The target is 60S ribosomal protein L33-A from Sordariomycetes, a component of the large ribosomal subunit. Its site is a face of β-strands and neighbouring loops, with hydrophobic side chains set among lysines and arginines.

Target sequence: MPTEAGHRLYVKGRHLSYQRSRRTTHPKTSLIKIEGVDDTAAANFYLGKKVAYVYRGQKEVRGTKIRVIWGKVTRPHGNSGVVRAKFTNPLPARSFGASVRIMLYPSSI

Starting minibinder, 69 residues: QLSGYSERMAEIMFMSVIRAASAAGKDSPATLERAFDRMEDRAIRLAREGRPVKSEDEAYRVAREVVNQ

Folding the sequences together gives this model.
């Protein structure tokens, strides 16, 4: 059971790939492997959570080159704890294998 | 809001770390990861003490502290 020392605001994940149906790729929907999530039951906790992909762009925007693409976890994918997340903009293909952060908020309990 | 943080405040704190790290020139990937972790630890401690971060201005001040730690 988590303690106060183990309580977190974020959990890490990894961008695996875009969601694909048979021959169609859906670039705004990505598959995310969440650390510590190994089955569908654990994945359900993350439904609706926001996901941030942080990268460094080439141009400064508002005084920084750091960019964030936001998305939300929409549903489990398969039985191994991978989830689908829909992003406001497609994550770039170069981000396959890259880290993302999932926003954890304290539960109501 | 039993913990003292909403989804919006958690996002504000996340973005405050980015702002503070960029302003300090300490925004390499490894440095940002440490800053996010330190901000998380600080925010949870403050909430546990009954003084959760309550505003964007406070989030930025705390973020500056953890970036320069």
């Amino acid at each position: 059971m988590p303690t106060e020392a183990g309580h977190r605001l974020y959990v890490k994940g990894r961008h695996l790939s875009y969601q694909r149906s048979r021959r169609t790729t859906h670039p705004k929907t990505s598959l995310i492997k969440i650390e510590g999530v190994d089955d569908t039951a654990a994945a359900n906790f993350y439904l609706g959570k926001k996901v941030a992909y942080v990268y460094r762009g080439q141009k400064e925007v508002r005084g920084t080159k750091i960019r964030v693409i936001w998305g939300k976890v929409t549903r489990p994918h398969g039985n191994s704890g991978v989830v689908r997340a829909k992003f406001t903009n497609p994550l770039p293909a170069r981000s396959f294998g890259a880290s993302v952060r999932i926003m954890l908020y304290p539960s109501s309990i | 809001q039993l913990s003292g943080y909403s989804e919006r405040m958690a996002e504000i704190m996340f973005m405050s770390v980015i702002r503070a790290a960029s302003a300090a020139g300490k925004d390499s990937p490894a440095t940002l990861e440490r800053a996010f972790d330190r901000m998380e630890d600080r925010a949870i401690r403050l909430a546990r003490e009954g003084r959760p971060v309550k505003s964007e201005d406070e989030a930025y001040r705390v973020a500056r502290e953890v970036v320069n730690q």

All structures here are model-generated, and their binding effects are predicted rather than measured. Target residues are marked as such; all others belong to the binder. At the start, helix 1 lays Phe14, Met15 and Ile18 across the strands, Asp27 in the following loop pairs with target Arg56, and helix 2 reaches target Arg101 and the loop around target Leu9.

The first variant combines Ala10→Gln, Glu40→Asp and Asp41→Glu, which increase predicted affinity. In helix 1, Gln10 keeps alanine's contact with target Tyr105, reaches target Met103 and hydrogen-bonds to the backbone of target Leu9. In helix 2, the shorter Asp40 gives up glutamate's hydrogen bonds to the target backbone, while position 41 has no steady contact. Glu7 also gains a salt bridge to target Lys72. No single mutation can be credited, and the variant becomes the reference, the design on which further mutations are made.

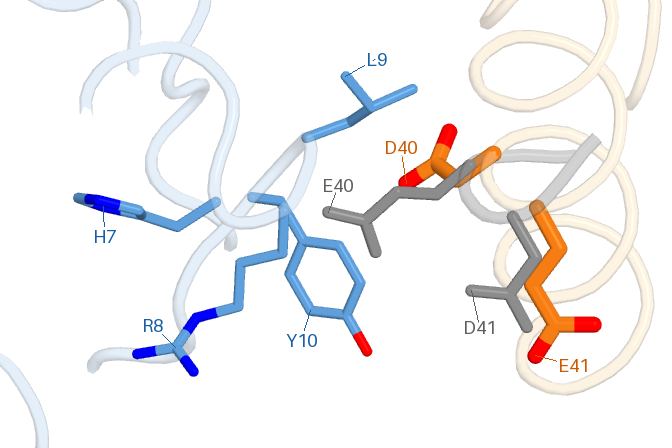
Glu40→Asp and Asp41→Glu, with old side chains in gray, new ones in orange, and target His7, Arg8, Leu9 and Tyr10 in blue. In every panel, a dashed line is a polar contact in that particular model; the text follows the consensus of the predictions, so the two can differ.

Introduce Glu11→Asp, Ile18→Ala and Asp27→Gln, and the prediction is a steep decline in binding. The variant cannot be placed reliably, so its contacts are unknown. Shortening Glu11 may strain its salt bridge to target Lys50, alanine removes bulk that lay against target Thr64 and Ile66, and glutamine lacks the charge that paired with target Arg56.

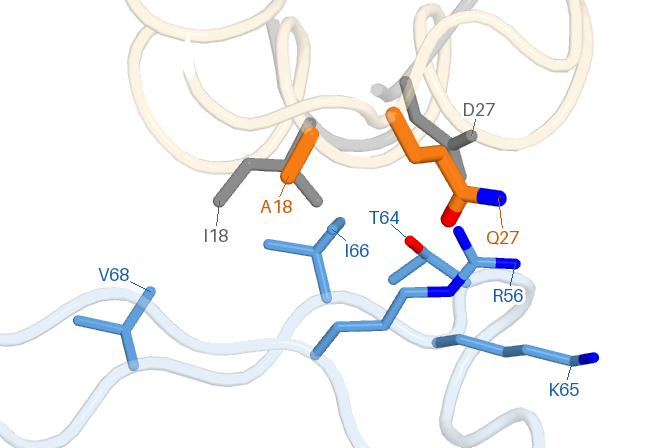
Asp27→Gln and Ile18→Ala, with target Arg56, Thr64, Ile66 and Val68.

The binder bearing Phe14→Gln, Asp27→Gln and Leu32→Thr is expected to bind far worse than the reference. No dependable complex emerges. In the reference, Phe14 covers target Ala52, Val54, Val68, Trp70, Arg101 and Met103, a largely nonpolar patch that an amide probably fills poorly. The variant also neutralizes Asp27 and shrinks the helix 2 leucine resting on target Ile66.

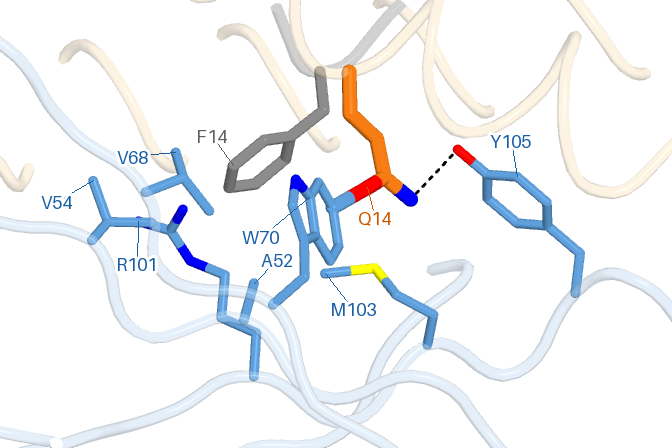
Phe14→Gln, with target Ala52, Val54, Val68, Trp70, Arg101 and Met103.

With Gln10→Tyr, Phe36→Asp and Ala43→Asn, modelled binding suffers heavily, and the binder's placement is uncertain. Tyrosine replaces the amide that bonded to target Leu9, and aspartate removes the helix 2 ring lying against target Arg101. Either loss could matter, whereas Ala43 only grazed target Leu9.

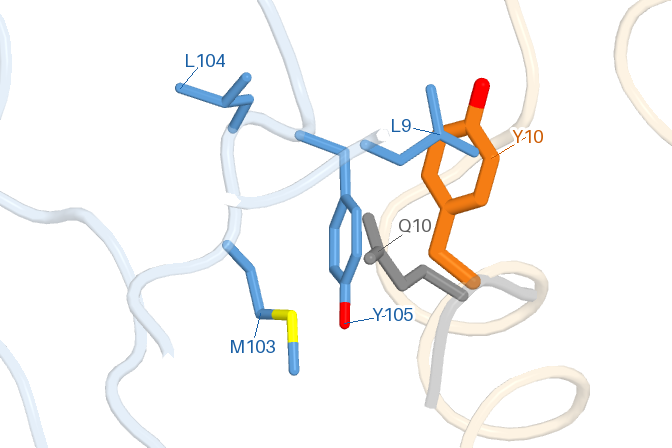
Gln10→Tyr, with target Leu9, Met103 and Tyr105.

Gln1→Met, Glu11→Trp and Met15→Phe make predicted binding much worse. Trp11 lies against target Lys50 and Trp70 but cannot form glutamate's salt bridge. Position 15 shifts from target Val68 to target Trp70, and Met1 finds no lasting partner. Glu7 also loses target Lys50 and Lys72, suggesting that the added aromatic bulk does not repay the lost charge pairing.

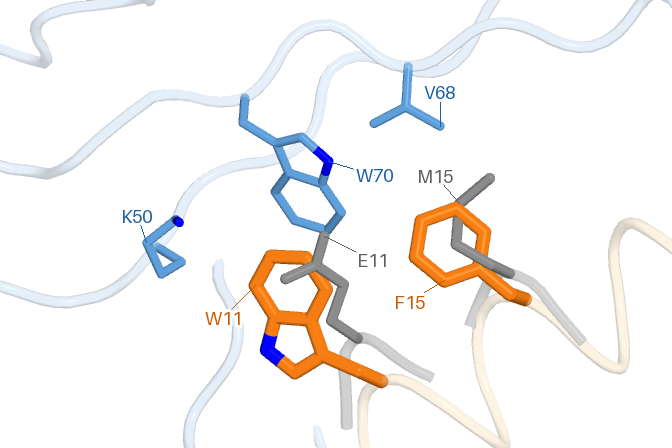
Glu11→Trp and Met15→Phe, with target Lys50, Val68 and Trp70.

For computed binding, Glu11→Leu with Phe14→Pro is very harmful. There is no trustworthy pose to inspect. Leucine removes the charge facing target Lys50, while proline removes the central aromatic ring and, lacking a backbone NH, may distort helix 1.

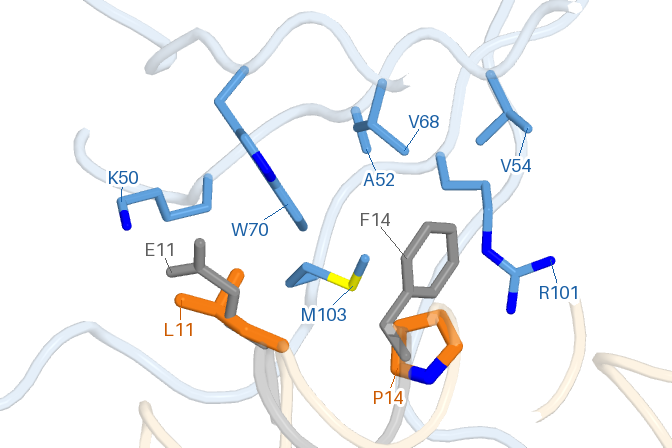
Phe14→Pro and Glu11→Leu, with target Lys50, Val54, Trp70 and Met103.

Together, Ser6→Trp, Gln10→Met and Ile18→Leu sharply decrease predicted affinity. Trp6 gives the N-terminal loop new contacts with target Leu9 and Tyr105. Met10, however, packs without glutamine's hydrogen bond, and Leu18 keeps target Ile66 but loses target Thr64. Glu7 again parts from its lysines, so extra nonpolar contact seems a poor trade for these polar links.

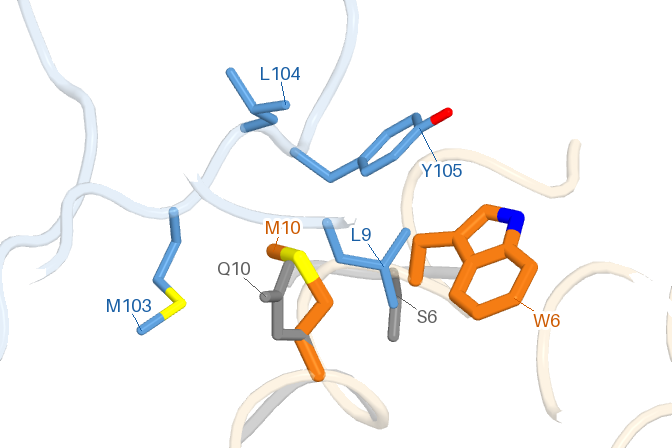
Gln10→Met and Ser6→Trp, with target Leu9, Met103 and Tyr105.

Introducing Phe14→Ile, Ile18→Tyr and Phe36→Glu brings a large decline in modelled binding. Of the patch that phenylalanine covered, Ile14 reaches only target Trp70. Tyr18 spreads over target Val54, Ile66 and Val68, and Glu36 gains a salt bridge to target Arg101 and a hydrogen bond to target Tyr10, which Asp37 loses. Reduced packing at position 14 plausibly outweighs the gains.

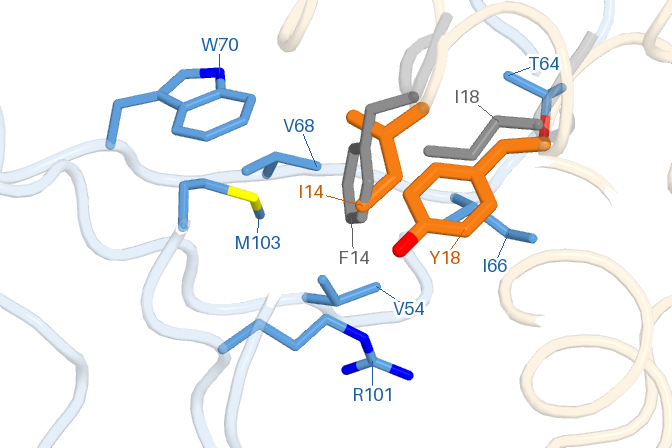
Phe14→Ile and Ile18→Tyr, with target Val54, Ile66, Val68 and Trp70.

The variant carrying Gln1→Tyr and Glu11→Leu is predicted to hold the target less well than the reference. Leu11 still meets target Trp70 but forfeits the salt bridge to target Lys50, and Tyr1 makes no steady contact. Tyr5 and Met15 also lose packing. As with tryptophan, leaving that lysine without a polar partner at position 11 may be costly.

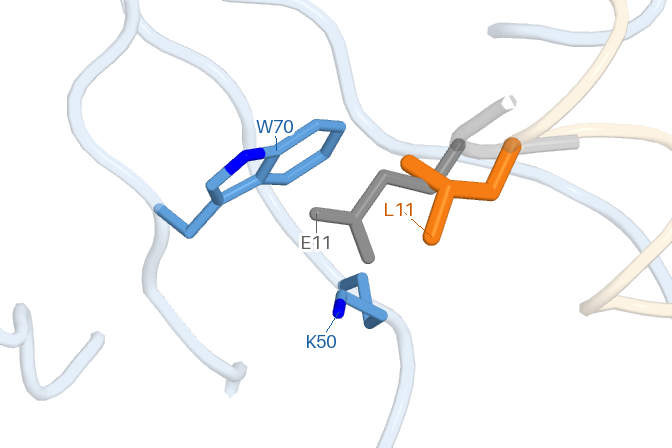
Glu11→Leu, with target Lys50 and Trp70.

With Leu32→Gly and Asp40→Asn, expected binding suffers greatly. Glycine loses the contact with target Ile66 and may loosen helix 2, while Asn40 sits on target Leu9 as aspartate did, but without the charge. New contacts from Pro29 to target Tyr55 and Arg101 apparently do not compensate.

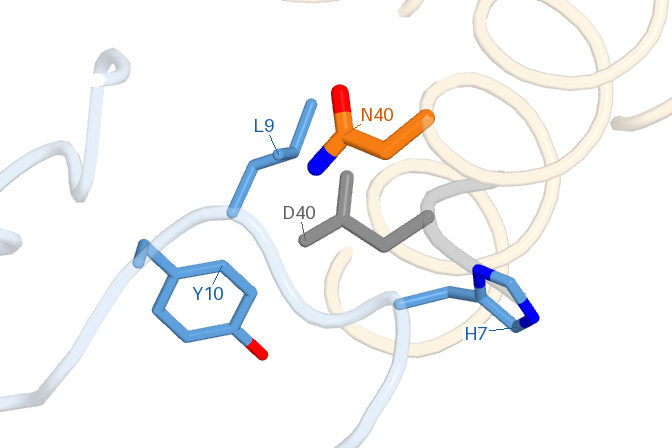
Asp40→Asn, with target His7, Leu9 and Tyr10.

Gly4→Met, Glu11→Thr and Asp57→Ala make predicted binding better. Thr11 replaces the salt bridge to target Lys50 with a hydrogen bond and stays against target Trp70, suggesting that a neutral polar group can serve here. In the N-terminal loop, Met4 picks up target Tyr105 as Tyr5 releases it. Position 57 in helix 3 stays off the interface. Their separate effects are unknown, and all three carry into the new reference.

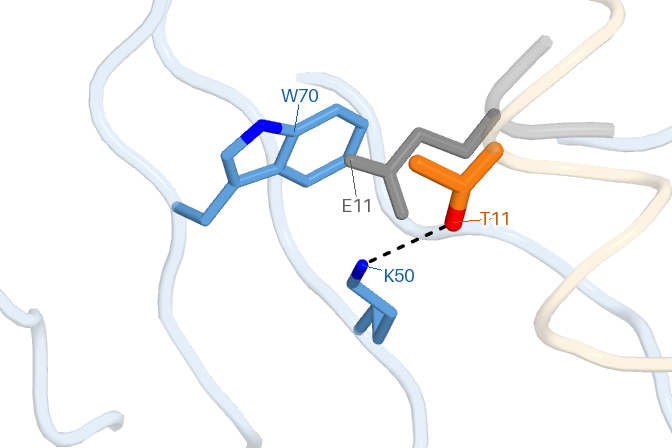
Glu11→Thr, with target Lys50 and Trp70.

For modelled binding, Leu2→Phe, Leu32→Asn and Glu41→Leu are strongly detrimental. Asn32 retains little of leucine's packing on target Ile66, Leu41 largely withdraws from target His7, and Phe2 only brushes target Ile109. Asp27 also loses its salt bridge to target Arg56, so Leu32 may help hold that edge of the interface together.

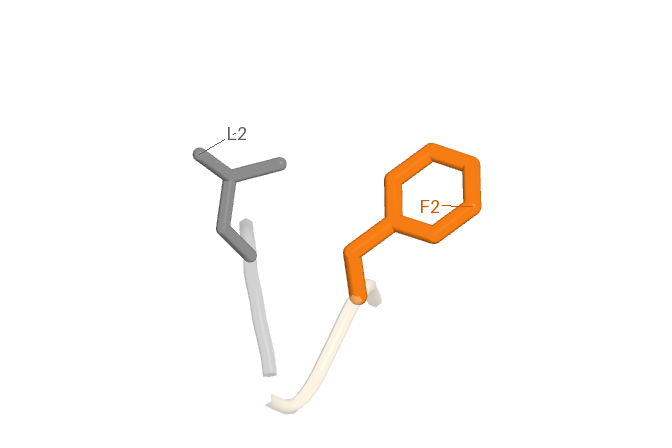
Leu2→Phe, with no target residue near enough to draw.

Within the binder, Arg38→Leu and Lys54→Arg increase predicted affinity. Neither position 38 in helix 2 nor position 54 in the following loop touches the target steadily, before or after, so the contacts do not explain the gain. This variant becomes the reference.

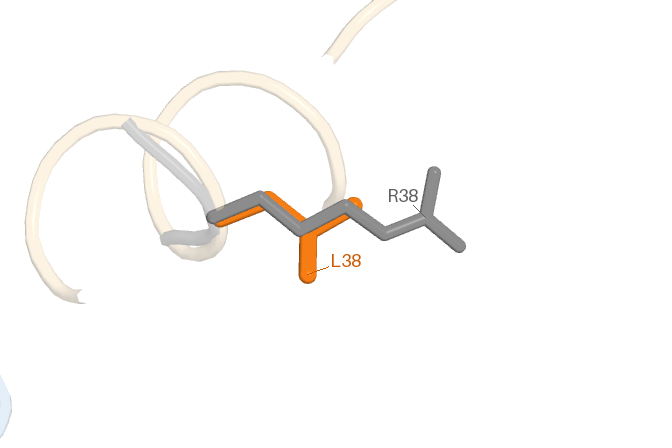
Arg38→Leu, with no target residue near enough to draw.

Introduce Glu7→Arg, Ile18→Leu and Arg48→Asn, and computed binding falls steeply. In helix 1, Arg7 hydrogen-bonds to the backbone of target Gly48 but sets a positive charge beside target Lys72, probably turning a salt bridge into repulsion. Leu18 still meets target Ile66, Asn48 loses a marginal contact with target Gly6, and Gln10 slips off target Met103.

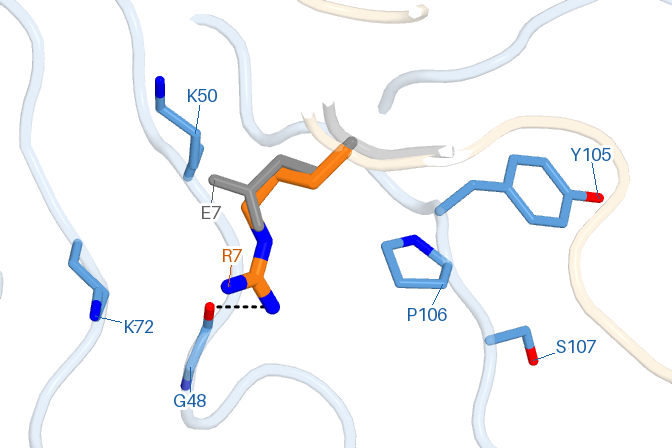
Glu7→Arg, with target Gly48, Lys50, Lys72 and Pro106.

The binder bearing Gln1→Tyr and Leu2→Val is predicted to bind far worse than the reference. Neither original residue has a steady partner, Tyr1 gains none, and Val2 merely skims target Ser107. These N-terminal contacts leave so large a drop unexplained.

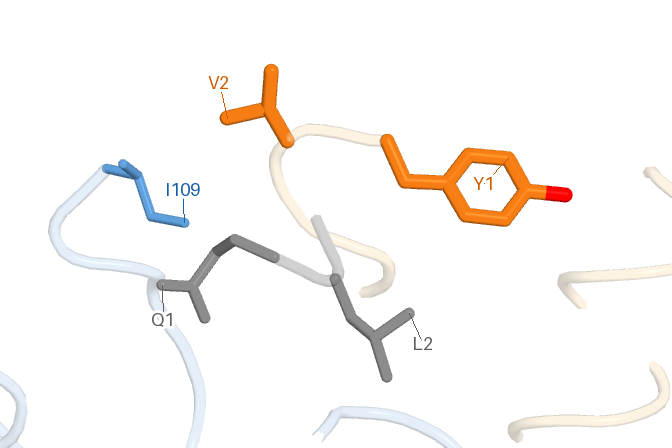
Gln1→Tyr and Leu2→Val, with target Ile109 and the old binder overlaid on the new pose.

With Leu2→Asn, Glu7→Gln and Gln10→His, predicted binding suffers badly. Gln7 remains against target Lys50 but loses target Pro106 and the salt bridge to target Lys72. His10 preserves packing without glutamine's hydrogen bonds, which in this reference reach the backbones of target Leu9 and Tyr105. Asn2 hardly meets the target, making the lost polar links the likelier cause.

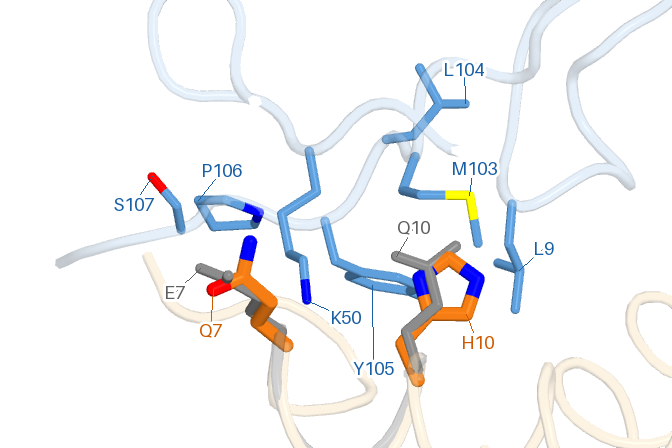
Glu7→Gln and Gln10→His, with target Leu9, Lys50, Met103 and Tyr105.

Tyr5→Met, Asp27→Leu and Ile44→Leu make expected binding much worse, and the docking is unresolved. Leu27 cannot reproduce the salt bridge to target Arg56, and the different branching of Leu44 may upset the fit of helix 2 against target His7, Arg8 and Leu9. Tyr5 had only glancing contacts to lose.

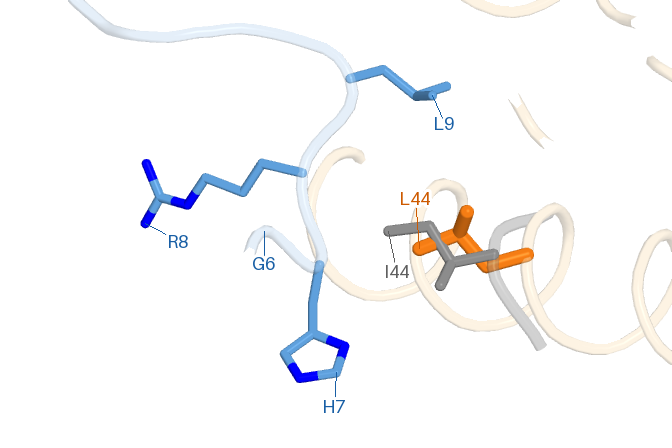
Ile44→Leu, with target Gly6, His7, Arg8 and Leu9.

For predicted binding, Glu7→Lys, Phe36→Asp and Asp40→Ile are severely damaging. With no reliable complex, the reasons are inferred from the reference. Lys7 would face the like charge of target Lys72, Asp36 removes the ring on target Arg101, and the Ile40 side chain cannot make the hydrogen bond that Asp40 now forms with the backbone of target Leu9.

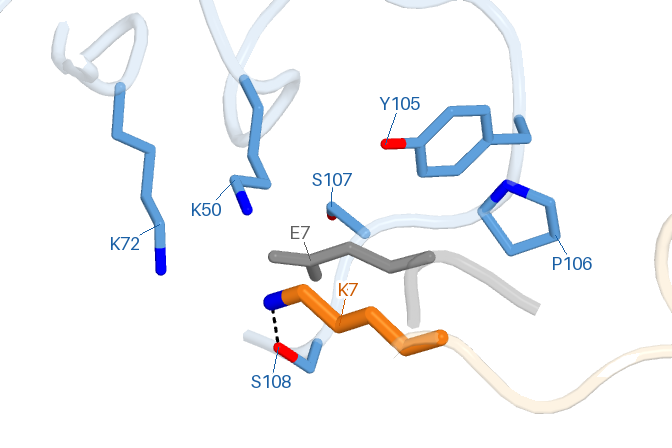
Glu7→Lys, with target Lys50, Lys72, Tyr105 and Pro106.

The best design overall carries Gly4→Met, Ala10→Gln, Glu11→Thr, Arg38→Leu, Glu40→Asp, Asp41→Glu, Lys54→Arg and Asp57→Ala. It is predicted to bind far better than the start, and its interface is modelled with confidence.

Final sequence: QLSMYSERMQTIMFMSVIRAASAAGKDSPATLERAFDLMDERAIRLAREGRPVRSEAEAYRVAREVVNQ

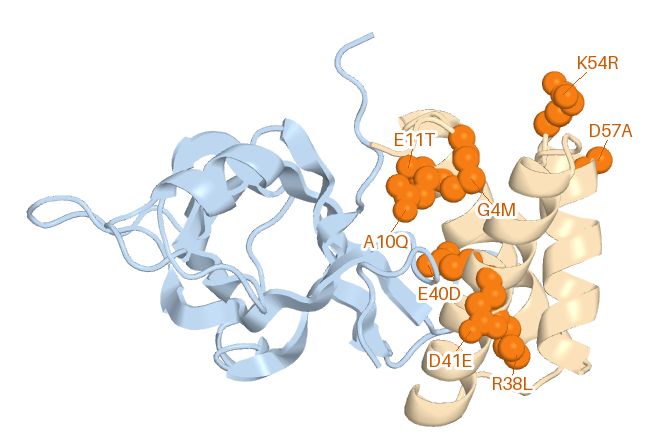
The final complex, with the target in pale blue, the binder in pale orange and side chains that differ from the start as orange spheres.

The predictions favor a hydrophobic centre with a polar, largely acidic rim, although mutations always come in groups and each position's role is an inference. At the centre, they favor a broad aromatic ring at position 14, on the patch around target Val54, Trp70 and Met103. Met15 covers target Val68, the aliphatic Ile18 and Leu32 share target Ile66, Phe36 lies against target Arg101, and Ile44 meets the loop around target Leu9.

At the rim, they favor acids at positions 7 and 27 for target Lys72 and Arg56, glutamine at 10 and aspartate at 40 for the target backbone, and a polar residue at 11 that reaches target Lys50, as threonine does. Ser22, Glu33 and Asp37 add polar contacts but are untested. Changes to avoid are shrinking the hydrophobic anchors or making them polar, neutralizing or reversing the rim's acids, and trading hydrogen bonds for bulk.